Mutating an antibody Fv against a SAM domain-containing protein

The target was a SAM domain-containing protein from Eumetazoa, and the sequence used may represent a single domain. The binding site lay mostly on helices, with a short loop between two of them.

Target sequence: MASSGSDMSFWIGFFKEAGIPAGDAANYAVTFSDNRITRSMLLDLNKEYLNDMGITILGDVIAILKHSKTVFNQVPE

Starting antibody: VH: DVKLQESGGGLVQPGGSLKLSCAASGFTFSSFSMSWVRQTPEKRLEWVAYIAKDFGRAYYPDTVKGRFTISRDNAKNTLYLQMNSLKEDTAMYYCARVSRLSPPSTAMDVWGAGTTVTVSS VL: DIQMTQSPSSLSASLGGKVTITCKASQDLYEPLAWYQHKPGKGPRLLIHYHSNLQPGIPSRFSGSGSGRDYSFSISNLEPEDIATYYCLQNALDDTFGGGTKLEIK

In silico complex, binder last:
């Protein structure tokens, strides 16, 4: 499902903050939006779910999972 | 007080090298991604390096890729930029903190005052 | 490879007046565009992020709007402290700045 520009913007920023290259970050953002991943699901992400979505580069998986924990309860300083 | 202070700029010959430092204070340095941005003599701003808060993951535009290396030492609250094979790189170099805004935008909310690098023969 | 075209390159305006600066992107940005103020001898200052969200502590006379490829930034009720160069930055993809707009108060 195509989501609003806000959803794409959120995920692109999320992946860039996780340290994903900008081109891959845009592709991963489309994938999360298409699979209806929401911020409330960040603690439920795991390697299997990411792999099911085609995100299989292990360094990216590790970085995304680490960053997911950070973002789930993040409050700006 | 949240502060960033760059140092290490100077005059360098073409082909030379220089290492910039950026001292951070007043915030939890290890929790933030960081960037270097430069202002050219023509007053254009150009992003030159990014380092994520986790795992040292770093990215560069093609103009500096392979020549510049961003790194960080979280124990010293210091960001670095190693610049090699200098050529058309004369600029004011700024250290910048990437904000943790919601929604995420990778905007830079804290900047230093800059350090000048001049590449001339 | 996003190109940002910022207009105008320079402006002259009166105290108490209003100015508007535009940035046009070569492709849609998904809305994360920021506006910075830059004064000599200092680092840039973030004014607006996500095209319209004002940073804490920035006066409401600064505003931003836009979507897609077309973005605007306005300063109303101009004050002497607003003399600066202003830049847009898209940071959705490859972090590209506009060329800058130098504002003078006459």
């Amino acid at each position: 499902m195509a989501s609003s520009g806000s959803d794409m913007s959120f995920w692109i920023g999320f992946f860039k903050e996780a340290g994903i290259p900008a081109g891959d970050a845009a592709n991963y953002a489309v994938t999360f939006s298409d699979n209806r991943i929401t911020r409330s699901m960040l603690l439920d992400l795991n390697k299997e779910y990411l792999n099911d979505m085609g995100i299989t580069i292990l360094g990216d998986v590790i970085a995304i999972l680490k960053h997911s924990k950070t973002v789930f309860n993040q409050v700006p300083e | 007080d949240v502060k960033l202070q760059e140092s290490g700029g100077g005059l360098v010959q073409p082909g030379g090298s220089l290492k910039l430092s950026c001292a951070a204070s007043g915030f939890t340095f290890s929790s933030f991604s960081m960037s270097w941005v430069r202002q050219t003599p023509e007053k254009r701003l150009e992003w030159v390096a990014y380092i994520a808060k986790d795992f040292g993951r770093a990215y560069y535009p093609d103009t500096v890729k392979g020549r510049f290396t961003i790194s960080r030492d979280n124990a010293k609250n210091t960001l670095y930029l190693q610049m090699n094979s200098l050529k058309e790189d004369t600029a004011m170099y700024y250290c910048a903190r990437v904000s943790r805004l919601s929604p995420p935008s990778t905007a830079m909310d804290v900047w230093g005052a800059g350090t000048t690098v001049t590449v001339s023969s | 490879d996003i190109q940002m075209t910022q207009s105008p390159s320079s402006l002259s305006a009166s105290l108490g007046g209003k100015v508007t600066i535009t940035c046009k992107a070569s492709q849609d940005l998904y809305e994360p565009l920021a506006w910075y103020q830059h004064k000599p001898g200092k680092g840039p200052r973030l004014l607006i992020h996500y095209h319209s969200n004002l940073q804490p502590g920035i006066p409401s006379r600064f505003s931003g709007s836009g979507s897609g490829r077309d973005y605007s930034f306005s300063i109303s009720n101009l004050e002497p402290e607003d003399i600066a160069t202003y830049y847009c930055l898209q940071n959705a993809l490859d972090d590209t700045f506009g060329g800058g707009t130098k504002l003078e108060i006459k």

Antibody residues are marked HC (heavy chain) or LC (light chain), and unmarked residues belong to the target. Numbering is sequential along each chain. All structures and outcomes were computed, so the comparisons reflect predictions rather than measured affinities.

In the starting model, HC CDR2 lay across the Gly19–Pro21 loop and the helix bearing Lys66. HC CDR3 and LC CDR1 met the helix around Ser9 and Phe10, while LC CDR3 held Lys16. Each candidate was made from the running best, initially this antibody, and compared with it.

The first candidate was HC Pro103→Glu + HC Pro104→Tyr + LC Asp94→Glu. HC Pro103 had grazed Phe10, HC Pro104 had rested against Phe10 and Gly13, and the aspartate had no lasting contact. We would expect stronger binding from this variant, and it became the running best. Both new HC residues met Phe10, the tyrosine also reached Ser6, and HC Arg100 switched its salt bridge from Glu77 to Glu17. Better coverage of this helix may have helped, although no mutation was isolated.

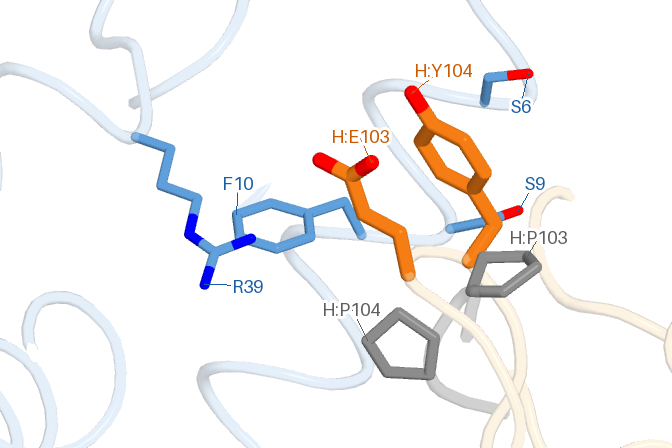
HC Pro104→Tyr + HC Pro103→Glu near Ser6, Phe10 and Arg39, with the old binder laid onto the new pose, old side chains gray, new ones orange and target residues blue. The close-ups each come from a single predicted structure, whose polar contacts are dashed; only those that persist from model to model count as bonds in the text.

HC Asp54→Tyr replaced an aspartate paired with Lys66. The short version: likely much worse binding. The tyrosine hydrogen-bonded to His67 and Thr70, but the salt bridge disappeared and HC Lys53 lost its own bond to His67. With that lysine next door, the losses apparently outweighed the gains.

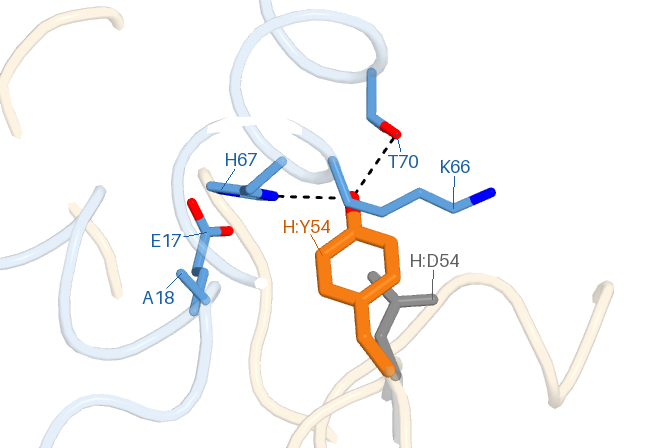
HC Asp54→Tyr beside Ala18, Lys66, His67 and Thr70.

LC Pro32→Ala + LC Glu94→Tyr + LC Asp95→Asn changed residues that, respectively, brushed Ser9, brushed Ala22 and formed a salt bridge with Lys16. The mutant was predicted to bind far less avidly than the running best. The tyrosine settled against Ala22, but Lys16 lost both its charged partner and its bond to the LC Leu93 backbone, a plausible source of the damage.

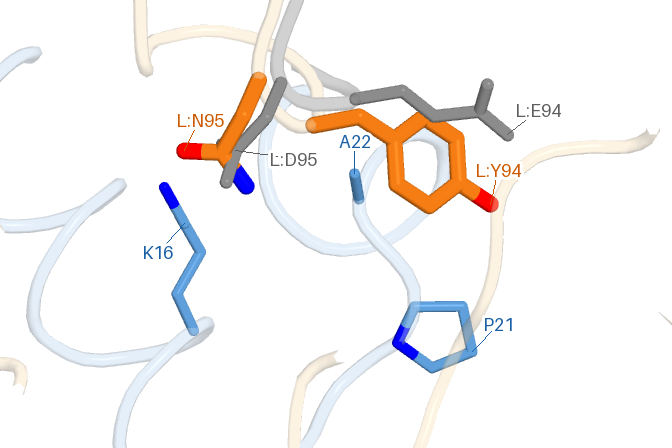
LC Glu94→Tyr + LC Asp95→Asn beside Lys16, Pro21 and Ala22.

Next came HC Tyr50→Glu + HC Ala52→Arg + HC Arg100→His + HC Tyr104→Trp. In order, the old residues had bonded to the Lys16 backbone, grazed Glu17 and Gly19, paired with Glu17, and covered Ser6 and Phe10. We would expect much weaker binding. No reliable binding pose emerged, so contacts could not explain the result.

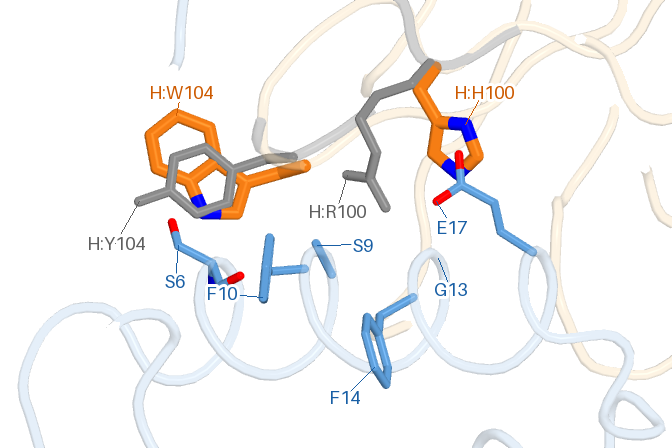
HC Tyr104→Trp + HC Arg100→His laid onto the earlier pose, near Ser6, Phe10 and Glu17.

HC Tyr59→Ile + LC Glu31→Tyr + LC Glu94→Tyr + LC Asp95→Tyr altered both chains. HC Tyr59 had covered Ile20 and Pro21, and LC Glu31 had contacted Ser9, Ile12 and Gly13; the other two had grazed Ala22 and paired with Lys16. The prediction was worse binding. LC Tyr94 made new hydrogen bonds, but the isoleucine reached only Pro21 and the Lys16 salt bridge vanished. Added aromatic contact seemingly could not repay those losses.

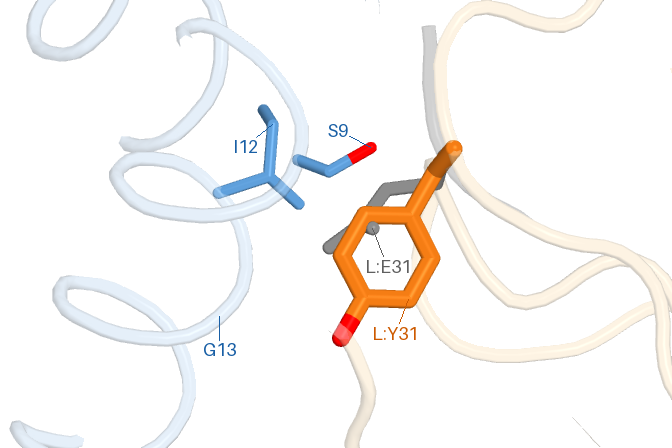
LC Glu31→Tyr beside Ser9, Ile12 and Gly13.

HC Phe55→Met replaced a ring lying against Ile62, Ala63 and Lys66. This mutant was expected to bind far less avidly. Methionine touched the same residues, but HC Asp54 lost its salt bridge and HC Lys53 turned from His67 to Glu17. The rigid ring may have positioned its neighbours better than a flexible chain could.

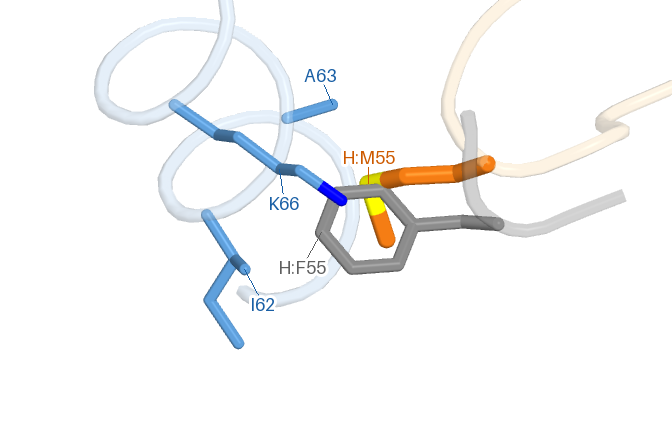
HC Phe55→Met against Ile62, Ala63 and Lys66.

LC Tyr50→Trp enlarged a residue that only skimmed Ser6 and Ser9. We would expect binding on par with the running best, which was retained. Tryptophan pressed against Ser9, while that serine traded a hydrogen bond with the LC Tyr30 backbone for one with the HC Tyr104 backbone, perhaps an even exchange.

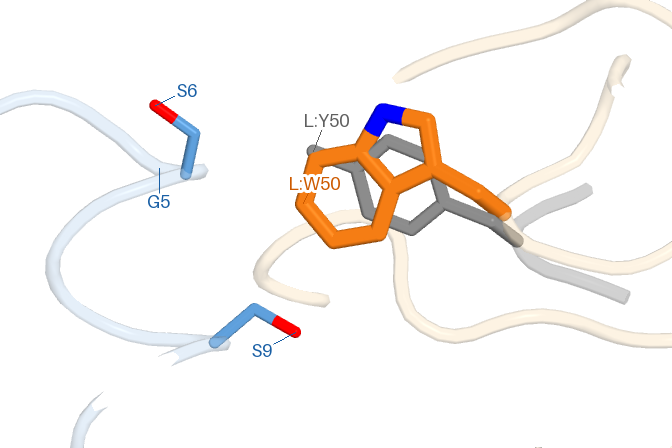
LC Tyr50→Trp near Gly5, Ser6 and Ser9.

On the other chain, HC Tyr50→Asp replaced a side chain hydrogen-bonded to the Lys16 backbone. In short, binding was predicted to worsen. Aspartate made no lasting contact, probably because it was too short and lacked tyrosine's hydroxyl donor.

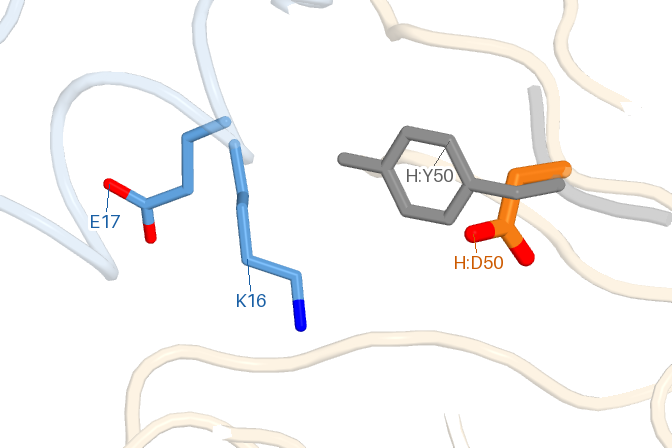
HC Tyr50→Asp near Lys16 and Glu17.

LC Pro32→Ser changed a residue in slight contact with Ser9. The mutant was predicted to bind more avidly and became the running best. Serine itself still only grazed Ser9, but the HC Tyr104 backbone bonded to that residue, HC Thr106 met Glu17, and LC Tyr30 gave up its Ser9 bond and met Gly5. The benefit was probably indirect, with the surrounding loops settling differently.

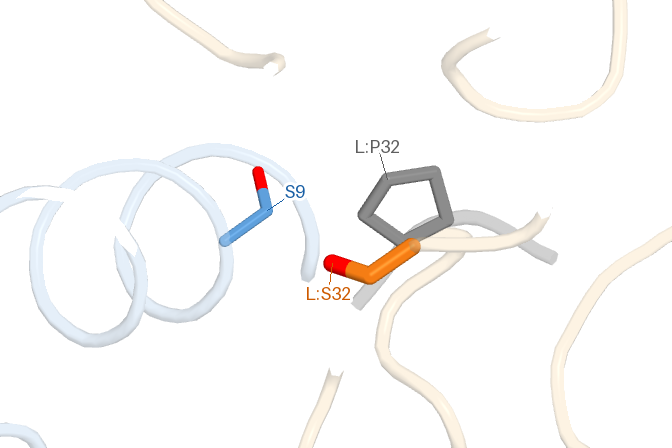
LC Pro32→Ser beside Ser9.

LC Asn91→Thr altered a residue that bonded to Lys16 through its backbone. We would expect about the same binding, and the mutation was not kept. Threonine preserved the bond, suggesting that the side chain mattered little to it.

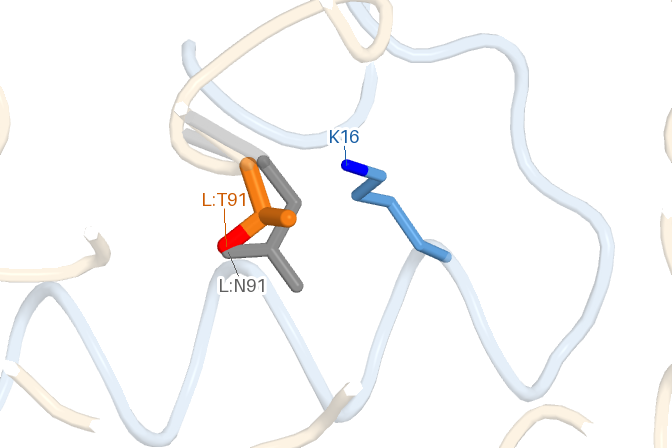
LC Asn91→Thr beside Lys16.

HC Ser33→Tyr + HC Arg100→Lys + HC Glu103→Lys + LC Tyr50→Thr followed. The old serine and tyrosine made only glancing contacts, whereas the arginine paired with Glu17 and the glutamate by now paired with Arg39. The forecast was much worse binding. The complex could not be modelled reliably, although placing lysine near Arg39 may have introduced repulsion.

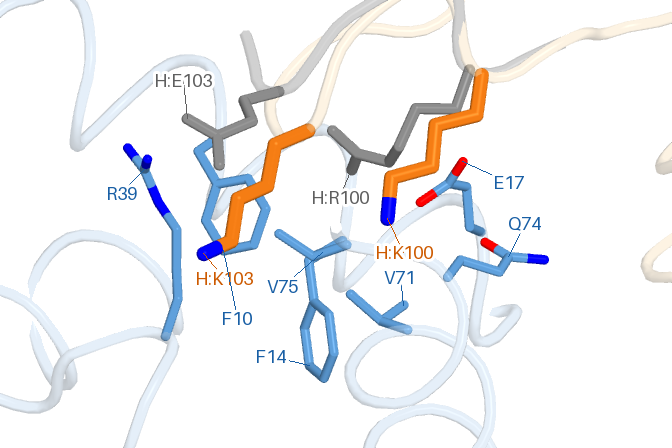
HC Arg100→Lys + HC Glu103→Lys laid onto the earlier pose, near Phe10, Glu17 and Arg39.

HC Ala107→Thr changed a residue without a persistent target contact. The mutant was expected to bind much as the running best did, and was set aside. Threonine also stayed clear of the target, which probably explained its small effect.

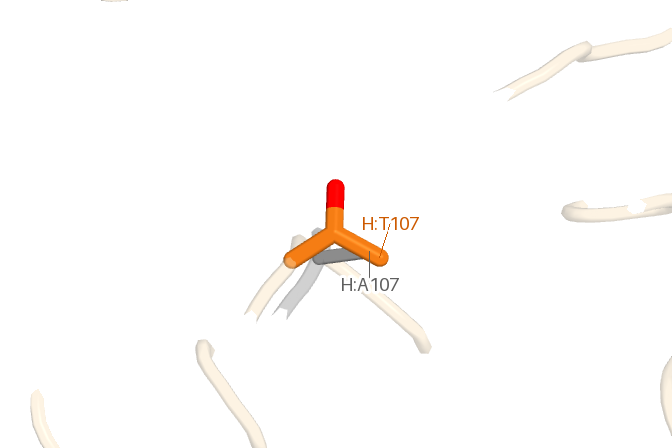
HC Ala107→Thr, with no target residue close enough to draw.

HC Lys53→Leu + HC Asp54→Tyr + HC Thr106→Val replaced the partners of His67, Lys66 and Glu17, respectively. We would expect comparable binding, so the running best stood. Leucine lay against Glu17, valine grazed Gly13 and Glu17, and tyrosine again bonded to His67 and Thr70. The accompanying mutations evidently offset the tyrosine's earlier cost, perhaps partly because leucine did not compete for His67.

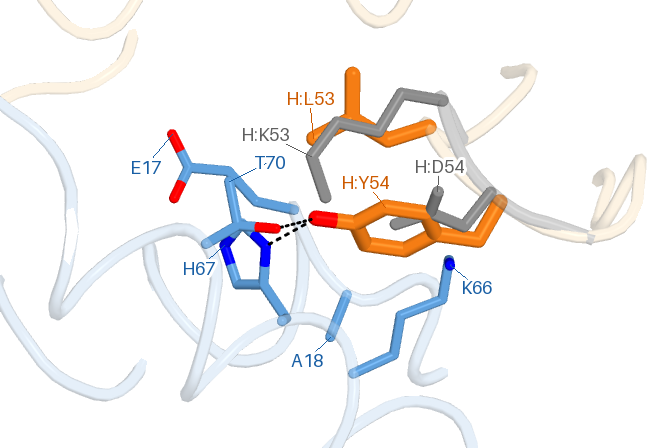
HC Asp54→Tyr + HC Lys53→Leu near Glu17, Lys66, His67 and Thr70.

HC Asp54→Tyr + HC Arg57→Tyr + HC Glu103→Val changed residues paired with Lys66, Asp60 and Arg39; the arginine also bonded to the Gly19 and Gly59 backbones. The computed verdict: much worse binding. No dependable pose was found, so the loss of complementary charges remained only a possible cause.

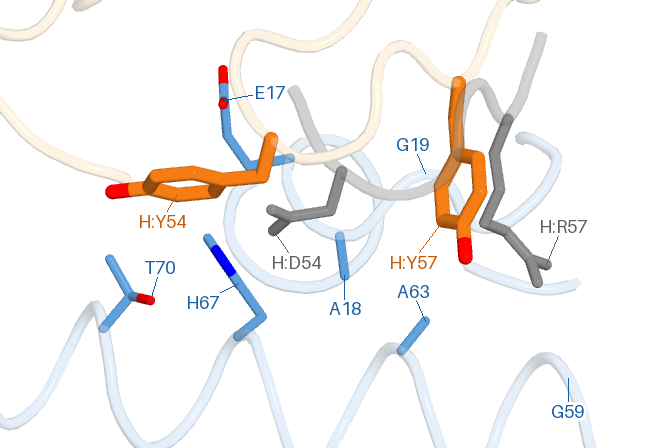
HC Arg57→Tyr + HC Asp54→Tyr with Gly19, Gly59, Ala63 and His67.

In HC Arg100→Lys + HC Tyr104→Lys + LC Glu31→Val, the arginine had engaged Phe10 and Glu17, the tyrosine had contacted Ser6, Ser9 and Phe10, and the glutamate had skimmed Gly5. The mutant was predicted to bind far less avidly. LC Val31 and HC Leu101 gained packing, but HC Lys100 scarcely reached Glu17 and HC Lys104 made only backbone bonds. Losing the salt bridge and the aromatic ring probably outweighed the gains.

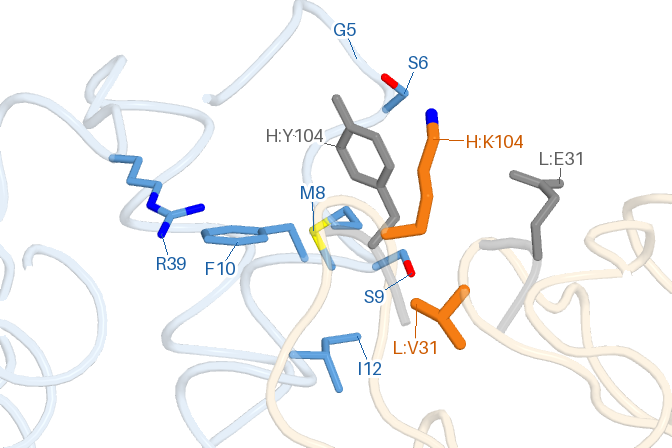
HC Tyr104→Lys + LC Glu31→Val near Met8, Ser9, Phe10 and Ile12.

In HC Tyr104→Phe + HC Thr106→Val + HC Ala107→Thr + LC Ser32→Leu, the tyrosine had those same contacts, the threonine had met Glu17, the alanine had no steady partner, and the serine had grazed Ser9. We would expect stronger binding, and all four mutations were carried forward. Phenylalanine covered Ser6, Ser9 and Phe10, valine met Gly13 and Glu17, and leucine reached Ser9 and Ile12; HC Thr107 remained out of contact. Together they plausibly gave the helix a closer-fitting nonpolar surface.

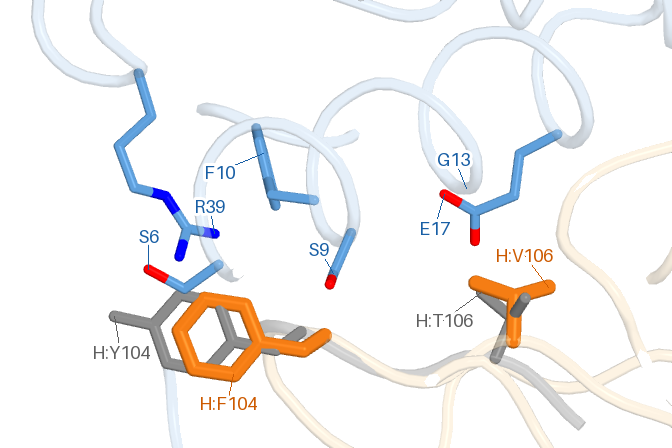
HC Tyr104→Phe + HC Thr106→Val along Ser6, Ser9, Phe10, Gly13 and Glu17.

HC Tyr50→Asn + HC Lys53→Trp + LC Leu32→Ile replaced hydrogen-bond partners of the Lys16 backbone and His67, along with the leucine on Ser9 and Ile12. In brief, much worse binding was predicted. Isoleucine kept leucine's contacts and tryptophan lay against His67 and Thr70, but asparagine made no stable contact. The missing hydrogen bonds were a likely cause.

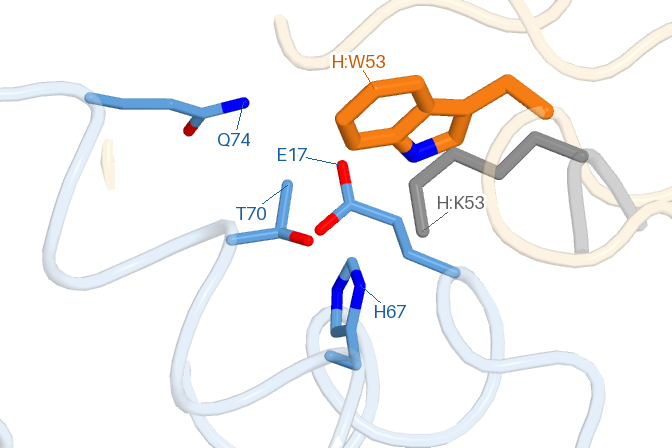
HC Lys53→Trp near Glu17, His67, Thr70 and Gln74.

HC Asp54→Val + HC Glu103→Ile + LC Tyr50→His + LC Leu93→Thr changed the acids paired with Lys66 and Arg39, a ring now resting on Ser9, and a residue whose backbone bonded to Lys16. The mutant was expected to bind less avidly. Valine met Ala18, Ala63 and His67, and threonine kept the backbone bond, but histidine only brushed Ser9. Both salt bridges were gone, which probably contributed.

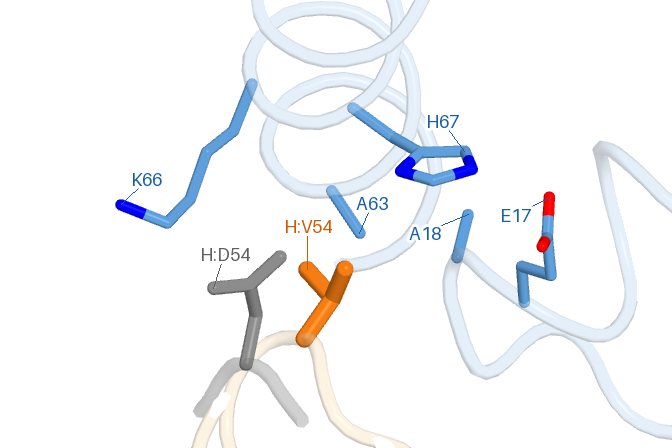
HC Asp54→Val near Ala18, Ala63, Lys66 and His67.

The best design overall therefore carried HC Pro103→Glu + HC Pro104→Phe + HC Thr106→Val + HC Ala107→Thr + LC Pro32→Leu + LC Asp94→Glu. Its interface was modelled with confidence, and its predicted binding was far better than the starting antibody's.

Final antibody: VH: DVKLQESGGGLVQPGGSLKLSCAASGFTFSSFSMSWVRQTPEKRLEWVAYIAKDFGRAYYPDTVKGRFTISRDNAKNTLYLQMNSLKEDTAMYYCARVSRLSEFSVTMDVWGAGTTVTVSS VL: DIQMTQSPSSLSASLGGKVTITCKASQDLYELLAWYQHKPGKGPRLLIHYHSNLQPGIPSRFSGSGSGRDYSFSISNLEPEDIATYYCLQNALEDTFGGGTKLEIK

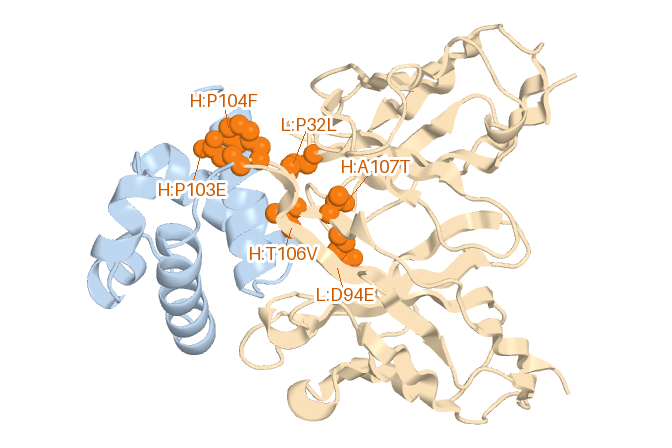
The whole final complex, with the target pale blue, the binder pale orange and side chains that differ from the start as orange spheres.

The predictions favored nonpolar cover along the helix from Ser6 to Glu17: an aromatic ring at HC 104, valine at HC 106 and leucine at LC 32, supported as a group. Around this they favored complementary charges, with HC Arg100 facing Glu17, HC Glu103 facing Arg39, HC Arg57 facing Asp60 and HC Asp54 facing Lys66. Lys16 was best served by LC Asp95, the backbones of LC 91 and LC 93, and the long hydrogen-bonding side chain of HC Tyr50. The rings of HC Phe55 and HC Tyr59 covered the Ile62 patch and the Gly19–Pro21 loop.

The clearest changes to avoid were shortening HC Tyr50, exchanging HC Phe55 for methionine, and introducing HC Tyr54 alone. Candidates that gave up these salt bridges nearly always had weaker predicted binding, even when they gained packing elsewhere.